# Nanobody mutations against a bacterial DUF3024 domain-containing protein

Target sequence: MLHQVNLSFKIRGNSVTIFENRAPWHEGIKERTSMKIAQFRYDEKSGKWRLHYPDRNERWHEYWDMEPTKRIGKILAEIDDDPTGIFWG

Starting nanobody, numbered sequentially along the chain: QVQLVESGGGLVQAGGSLRLSCAASGRTDSIIFSGWFRQAPGKEREFVAVVLVASGLTDYAHSVKGRFTISRDNAKNTVYLQMNSLKPEDTAVYYCAVLSDDSPGPLFSYWGQGTQVTVSS

Modelled complex:
């Protein structure tokens, strides 16, 4: 899933957000449509990364099916595998 | 456990181009993100560009988008920053940085020594 060409991401402070770019084929304007897919945040209190998912109102919630981890690679694997279907449907 | 060495900086006139290189050594198979940051005198270090190694996805600071291109040669463990249409405001020390899977702290834990880029009018 993370190898799709319609994806983008942004790194801001201690967070990384993954977006899917959903563009109608109308040239020039449509490419700005981005859907939130996943976010992971470094929690300074625990020293670990916490994975988040967006609800239908694009608000972030902690992803319970994975414990916080020091290893971003585990977070990326969880997003890609998506065992609960919450990131990709 | 990752060492980074930047090269390619120098003096260039406004409108010119430079290509920065960052060679990584050590535990390079654990690198998740490779990126470029910069720091002008008296200012805080700021994000410039980043690539997600596994997928090749990129992101850029708004101030450089369309002018700068980050790329990576995975076989050489080297990340590049192609800087075109340079402006005096791009004058800074440019740092290569990586986030490894085993990083002990915040997002980018391994940094190069930096390379000076100076853009004259």
């Amino acid at each position: 899933m993370l190898h799709q060409v319609n994806l983008s991401f942004k790194i801001r402070g201690n967070s990384v957000t993954i977006f899917e770019n959903r563009a109608p084929w109308h040239e020039g304007i449509k490419e700005r449509t981005s859907m939130k897919i996943a976010q992971f945040r470094y929690d300074e209190k625990s020293g670990k990364w916490r994975l988040h998912y967006p609800d239908r109102n694009e608000r972030w919630h902690e992803y319970w099916d994975m414990e916080p981890t020091k290893r971003i690679g585990k977070i990326l694997a969880e997003i890609d595998d998506d065992p609960t279907g919450i990131f990709w449907g | 456990q990752v060492q980074l060495v930047e090269s390619g900086g120098g003096l260039v006139q406004a409108g010119g181009s430079l290509r920065l290189s960052c060679a990584a050594s050590g535990r390079t198979d654990s690198i998740i993100f490779s990126g470029w940051f910069r720091q002008a005198p008296g200012k805080e270090r700021e994000f410039v560009a980043v690539v997600l190694v596994a997928s090749g996805l990129t992101d850029y600071a708004h101030s450089v988008k369309g002018r700068f291109t980050i790329s990576r040669d995975n076989a050489k463990n080297t990340v590049y920053l192609q800087m075109n249409s340079l402006k005096p405001e791009d004058t800074a020390v440019y740092y290569c940085a990586v986030l490894s899977d085993d990083s002990p702290g915040p997002l980018f834990s391994y940094w190069g020594q930096g390379t000076q880029v100076t853009v004259s009018s």

All structures and binding changes here are computational predictions, not experimental observations.

## 1. I32F and P106G

Is the I32F/P106G variant predicted to lose affinity for the target?

Prediction: Yes, affinity is lost. In the parent, CDR1 residue I32 rests against target helix residue I72, while P106 in CDR3 grazes the target. The variant has no reliable pose, so added bulk and added loop flexibility are only possible causes.

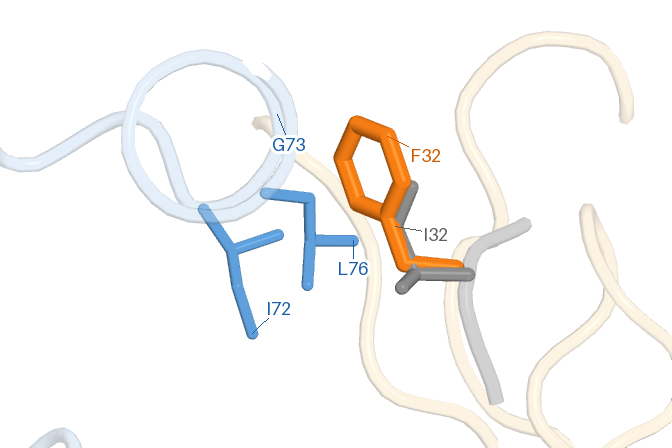
I32F beside target I72, G73 and L76, with the old side chain gray, the new one orange and target residues blue. Each close-up shows one of several predicted models, with close polar atoms joined by dashes; the text follows the consensus of the predictions, so the two can differ.

## 2. F33T and L57H

Is F33T/L57H harmful or helpful?

Prediction: Harmful, apparently. Binder F33 and L57 (CDR2) both cover target strand residue F9, and L57 also meets target L7. More polar replacements may suit this greasy patch poorly, but their placement is uncertain.

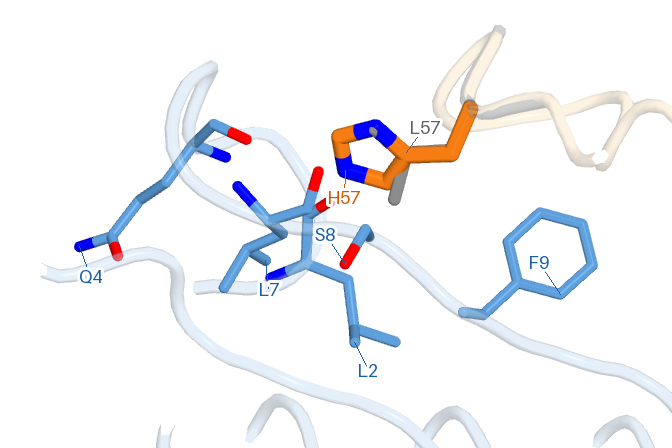
L57H near target L7, S8 and F9, with the variant laid onto the parent's pose.

## 3. D101G and L107F

Is D101G/L107F a gain, a loss or neutral for binding?

Prediction: Loss. In CDR3, D101 hydrogen-bonds to the backbone of target G73, and L107 contacts target I11 and W49. Glycine cannot make that side-chain bond, though no dependable pose emerges to assign blame.

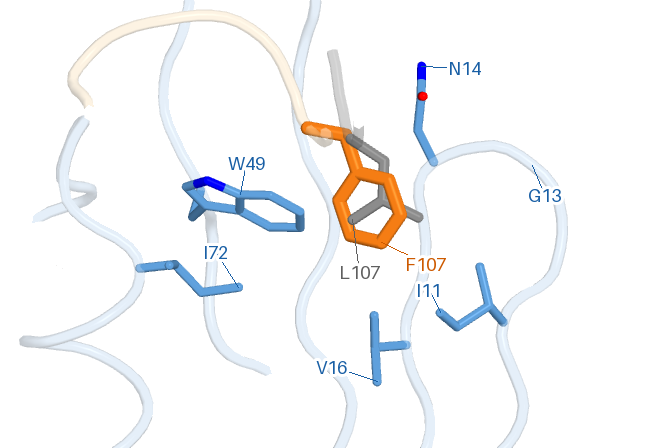
L107F among target I11, V16 and W49.

## 4. F33Y and P106T

Does F33Y/P106T make the modelled association less stable?

Prediction: Yes, it becomes less stable. The binder ring facing target F9 gains a hydroxyl, and CDR3 loses a rigid proline. Either could matter, as the binding mode is unresolved.

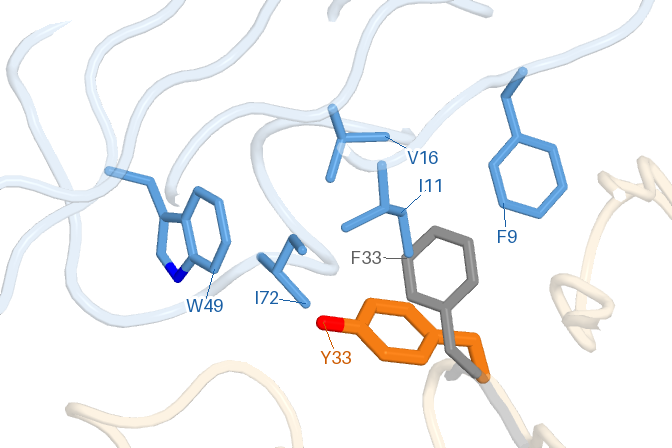
F33Y near target F9, I11 and V16.

## 5. V50A and S55A

Is the V50A/S55A variant expected to lose affinity?

Prediction: No, it gains affinity and becomes the parent. In CDR2, A50 keeps valine's contact with target F9 but not I11, and A55 gives up serine's faint contacts. Binder F33 and L107 now reach target V16, so trimming may let neighbouring side chains settle closer.

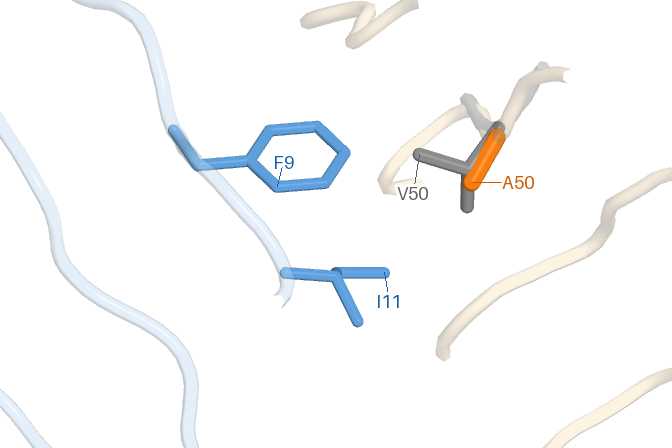
V50A beside target F9 and I11.

## 6. A50V, S103E and G105P

Does A50V/S103E/G105P hurt or help?

Prediction: It hurts, apparently, and the parent stays. Binder V50 regains target I11, P105 presses on target Y42 and W49, and E103, like serine, only brushes target K70. Binder L107 loses target V16, which may outweigh the added packing.

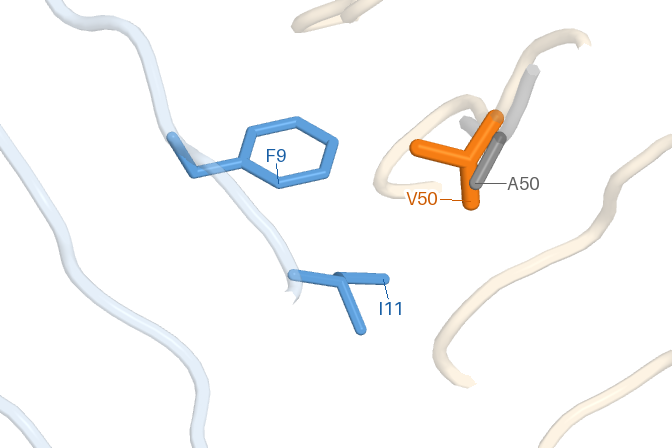
A50V beside target F9 and I11.

## 7. D59Q and G105M

How should D59Q/G105M be labelled for binding: gain, loss or neutral?

Prediction: Loss. In CDR2, Q59 keeps aspartate's hydrogen bond to the target I11 backbone but, being uncharged, loses the salt bridge to target K10. Binder M105 picks up target Y42, while L107 loses target I11 and V16. Both losses plausibly contribute.

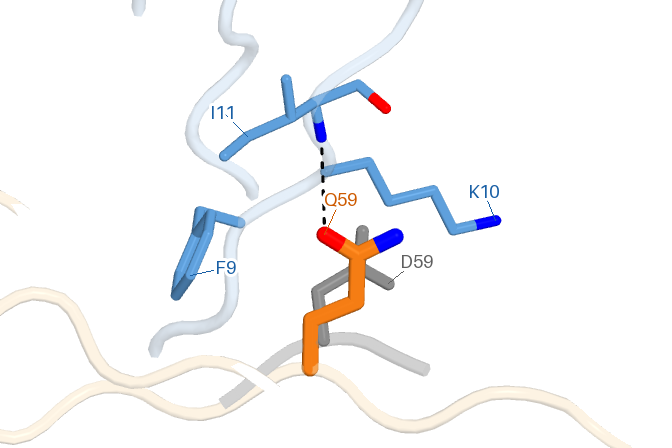
D59Q beside target F9, K10 and I11.

## 8. D101T and L107I

Is the computed complex less stable with D101T/L107I?

Prediction: Yes, much less stable, with no trustworthy pose. The parent's D101 pairs with target R71 and hydrogen-bonds to the target backbone at I72 and G73. Threonine lacks that charge, and isoleucine's branching may fit poorly against target I11, V16 and W49.

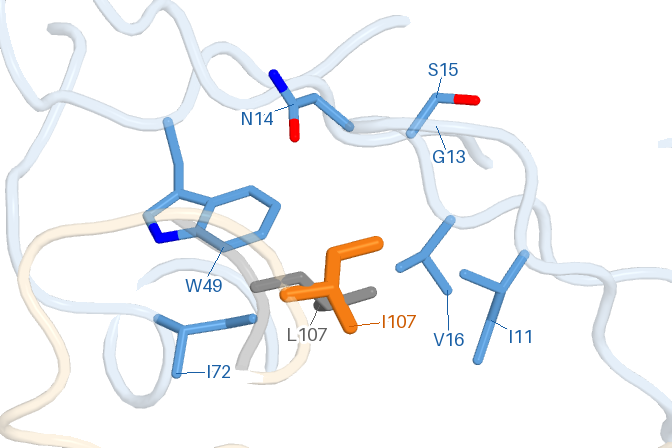
L107I among target I11, V16 and W49.

## 9. I32V and T58S

Does the I32V/T58S variant lose predicted affinity?

Prediction: No, affinity is about the same, and the parent is kept. Binder V32 rests on target I72, which the parent's isoleucine only skims. Binder S58, like threonine, hardly meets target F9. Both positions seem to tolerate losing a methyl group.

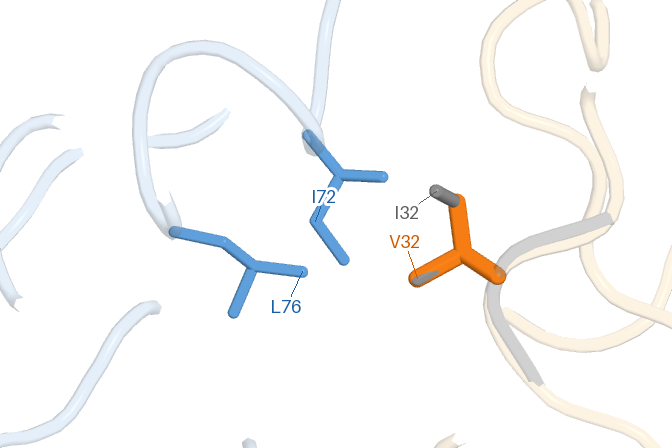
I32V near target I72 and L76.

## 10. A54S, L99K and L107F

Is A54S/L99K/L107F harmful or helpful?

Prediction: Helpful, apparently, and this becomes the parent. Binder F107 keeps leucine's contacts with target I11, V16 and W49 and adds N14, perhaps filling the site better. In CDR3, K99 lies against target I72 as leucine does, and CDR2's S54 newly grazes target H3 and L76. Binder D101 loses its salt bridge but keeps its backbone bonds. L107F also appears in variant 3, which points to D101G as the problem there, although the parents differ.

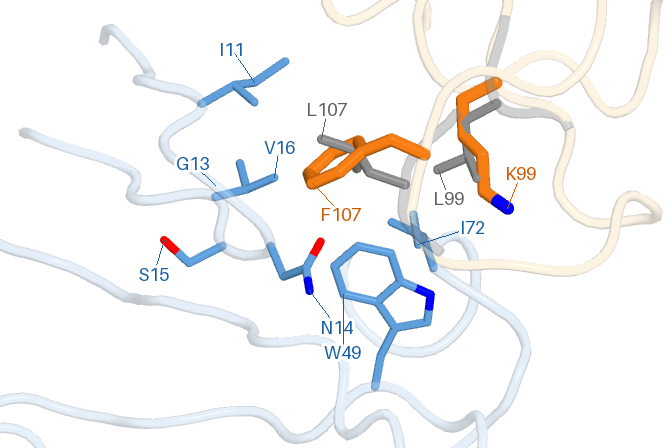
L107F and L99K with target I11, N14, V16, W49 and I72.

## 11. D101S and F107N

Is D101S/F107N a binding gain, a loss or neutral?

Prediction: A large loss. Neither new residue holds a steady target contact. Binder D101's bonds to the start of the target helix vanish, as does F107's packing. Small, polar asparagine is probably a poor substitute for a ring on a hydrophobic surface.

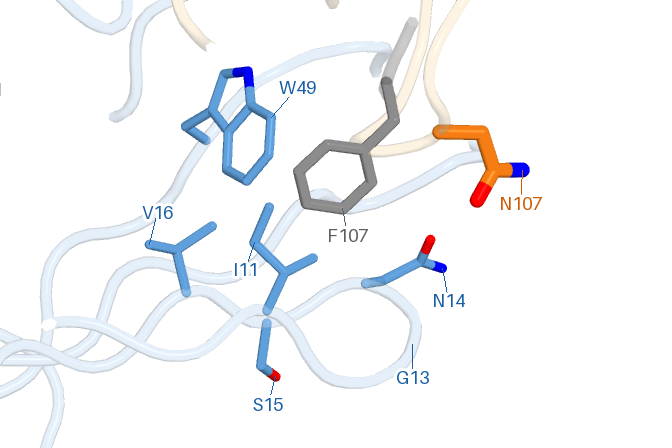
F107N near target I11, V16 and W49.

## 12. L57D and D59K

Does L57D/D59K destabilize the modelled association?

Prediction: Yes, greatly, and no convincing pose remains. The parent's D59 forms salt bridges with target K10 and R12, which would likely repel lysine. Binder D57 would also put a charge against hydrophobic target L7 and F9.

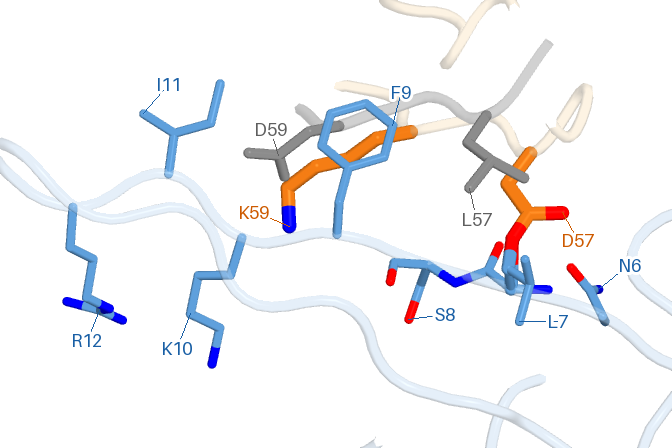
D59K and L57D with target L7, F9, K10 and R12.

## 13. G105P and P106T

Is the G105P/P106T variant predicted to lose affinity?

Prediction: Yes, a great deal. Binder T106 loses proline's packing on target N14 and Y42, and P105 only skims target E44. Binder K99 and D101 lose contacts too, suggesting that the glycine–proline pair shapes CDR3 for the target.

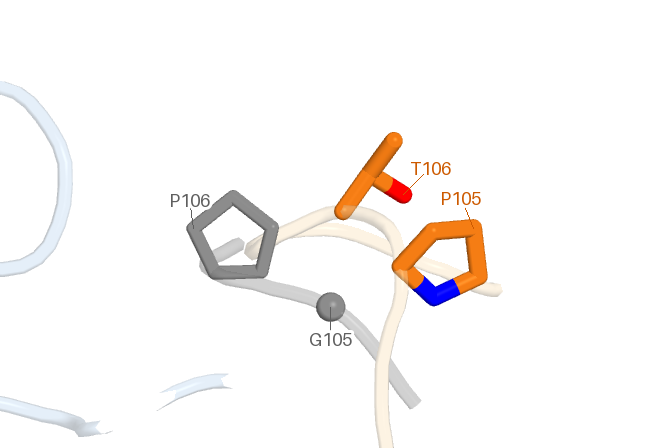
P106T and G105P, with the old binder laid onto the new pose and no target residue close enough to draw.

## 14. D101W, P106Y and F107M

Does D101W/P106Y/F107M hurt or help?

Prediction: It apparently hurts badly. Binder W101 touches target R71 but loses aspartate's backbone bonds, Y106 makes only glancing contacts, and M107 retains just target W49. Binder K99 shifts from target I72 to Y42, suggesting a displaced loop.

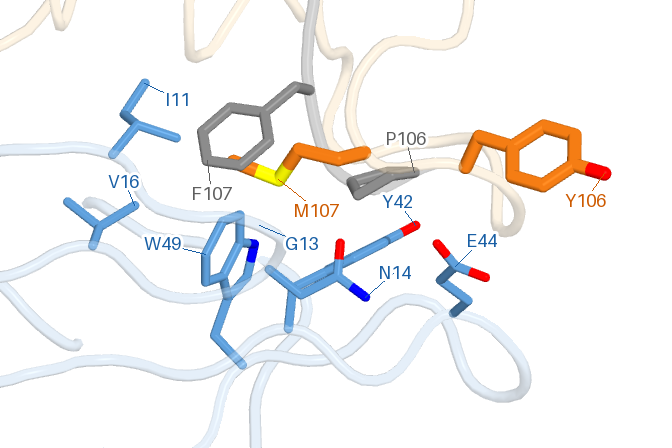
F107M and P106Y near target I11, V16, Y42 and W49.

## 15. I32F, T58R and D59E

Gain, loss or neutral: what does I32F/T58R/D59E do to binding?

Prediction: Loss. Binder F32 extends from target I72 to G73 and L76, but F33 loses target I11 and V16. Binder R58 remains peripheral. E59 keeps the binder's charge yet loses the salt bridges to target K10 and R12 and the I11 backbone bond, so length may matter too.

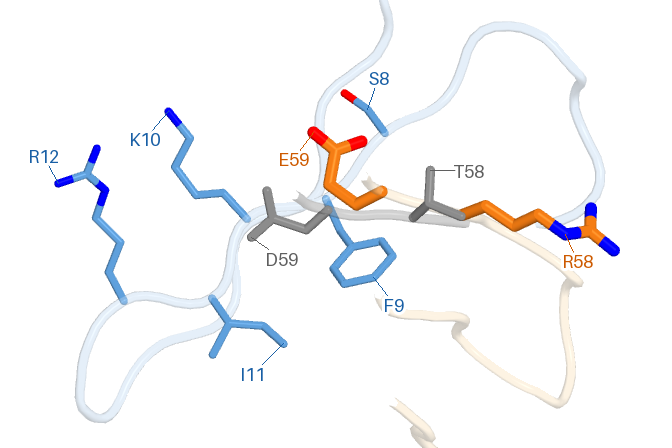
D59E and T58R beside target F9, K10, I11 and R12.

## 16. T58L and F107W

Does T58L/F107W make the computed association less stable?

Prediction: No, stability is about the same, and the parent stays. Binder W107 trades phenylalanine's contacts for target G13, while L58 only brushes the target strand. New contacts may compensate: binder Y60's backbone bonds to target K10, and P106 meets target W49.

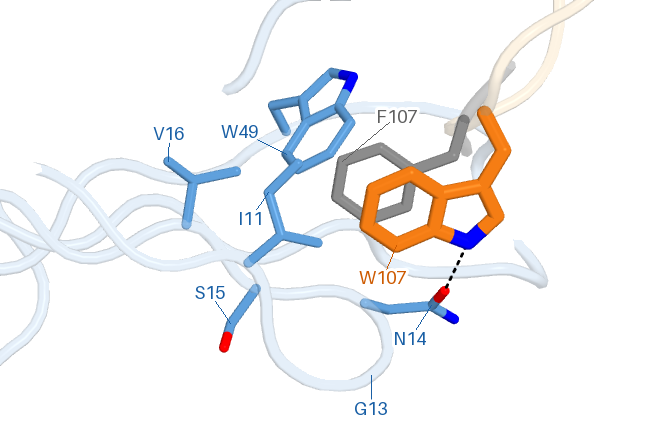
F107W near target I11, G13, V16 and W49.

## 17. S54W and F108W

Is the S54W/F108W variant expected to lose affinity?

Prediction: No, it gains affinity and becomes the parent. Where serine hardly reaches, binder W54 spreads across target helix residues L76, I79 and D80. In CDR3, W108 keeps phenylalanine's contact with target I11, P104 gains target K70, and G105's backbone bonds to target W49. Covering the helix is a plausible benefit, though neither mutation is tested alone.

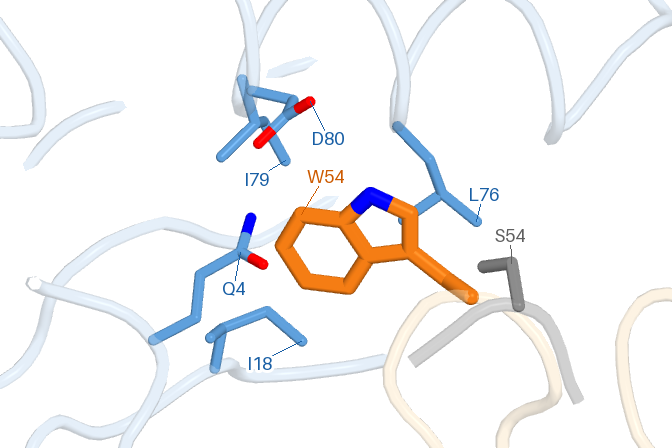
S54W beside target L76, I79 and D80.

## 18. F33L, K99S and P104K

Is F33L/K99S/P104K harmful or helpful?

Prediction: Very harmful, apparently. Binder L33 holds target F9 and I11 but loses V16 and I72. Binder S99 also loses target I72, and K104 drops proline's contact with target K70. Smaller side chains at 33 and 99 may leave the helix underpacked.

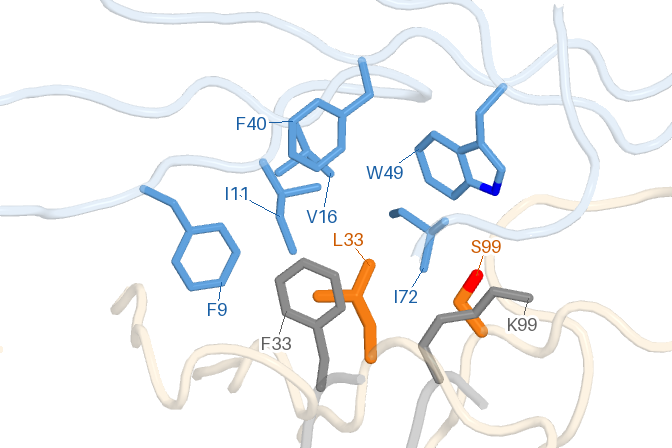
F33L and K99S with target F9, I11, V16 and I72.

## 19. K99F and D101R

For binding, is K99F/D101R a gain, a loss or neutral?

Prediction: A large loss. Binder F99 leaves target I72 for Y42 and W49, and R101 makes no lasting contact. Arginine cannot accept aspartate's hydrogen bonds from the target backbone and may be repelled by target K70 and R71.

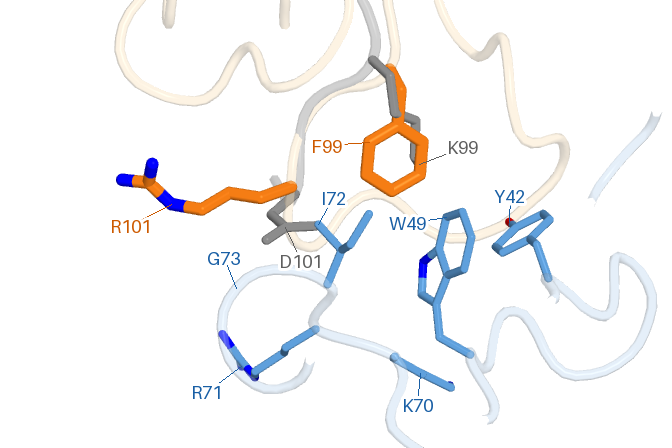
D101R and K99F near target Y42, W49, R71, I72 and G73.

## What this target wants from a binder

The best design is variant 17, carrying V50A, A54W, S55A, L99K, L107F and F108W. It has a confidently modelled interface and is predicted to bind far better than the start.

Final sequence: QVQLVESGGGLVQAGGSLRLSCAASGRTDSIIFSGWFRQAPGKEREFVAAVLVWAGLTDYAHSVKGRFTISRDNAKNTVYLQMNSLKPEDTAVYYCAVKSDDSPGPFWSYWGQGTQVTVSS

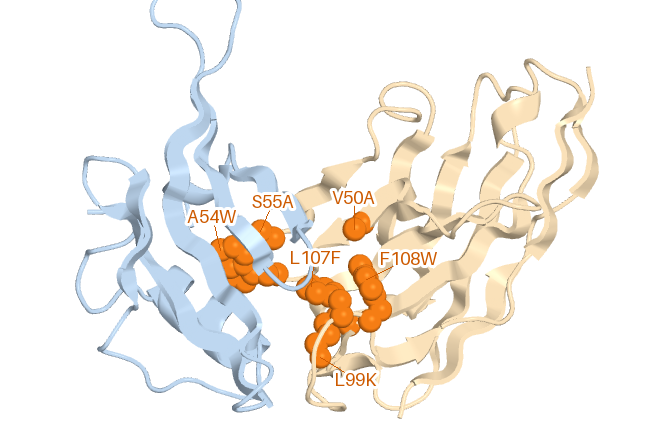
The final complex, with the target pale blue, the binder pale orange and side chains that differ from the start as orange spheres.

The predictions favor hydrophobic cover for target F9, I11, V16 and W49, supplied by binder F33, L52, L57, F107 and W108, with a small alanine at 50. On the target helix, they favor binder W54 over L76 and I79, and an aliphatic residue at binder 32 and a long side chain at 99 against I72.

They also favor two binder aspartates: D59 opposite target K10, and D101 bonded to the backbone of target I72 and G73. Binder G105 and P106 seem to preserve the shape of CDR3, whereas position 58 appears tolerant.

Avoid replacing either aspartate, F33 or the glycine–proline pair, and avoid polar residues at binder 57 or 107. Every such variant is predicted to bind worse, though each carries several mutations, so the individual roles remain inferences.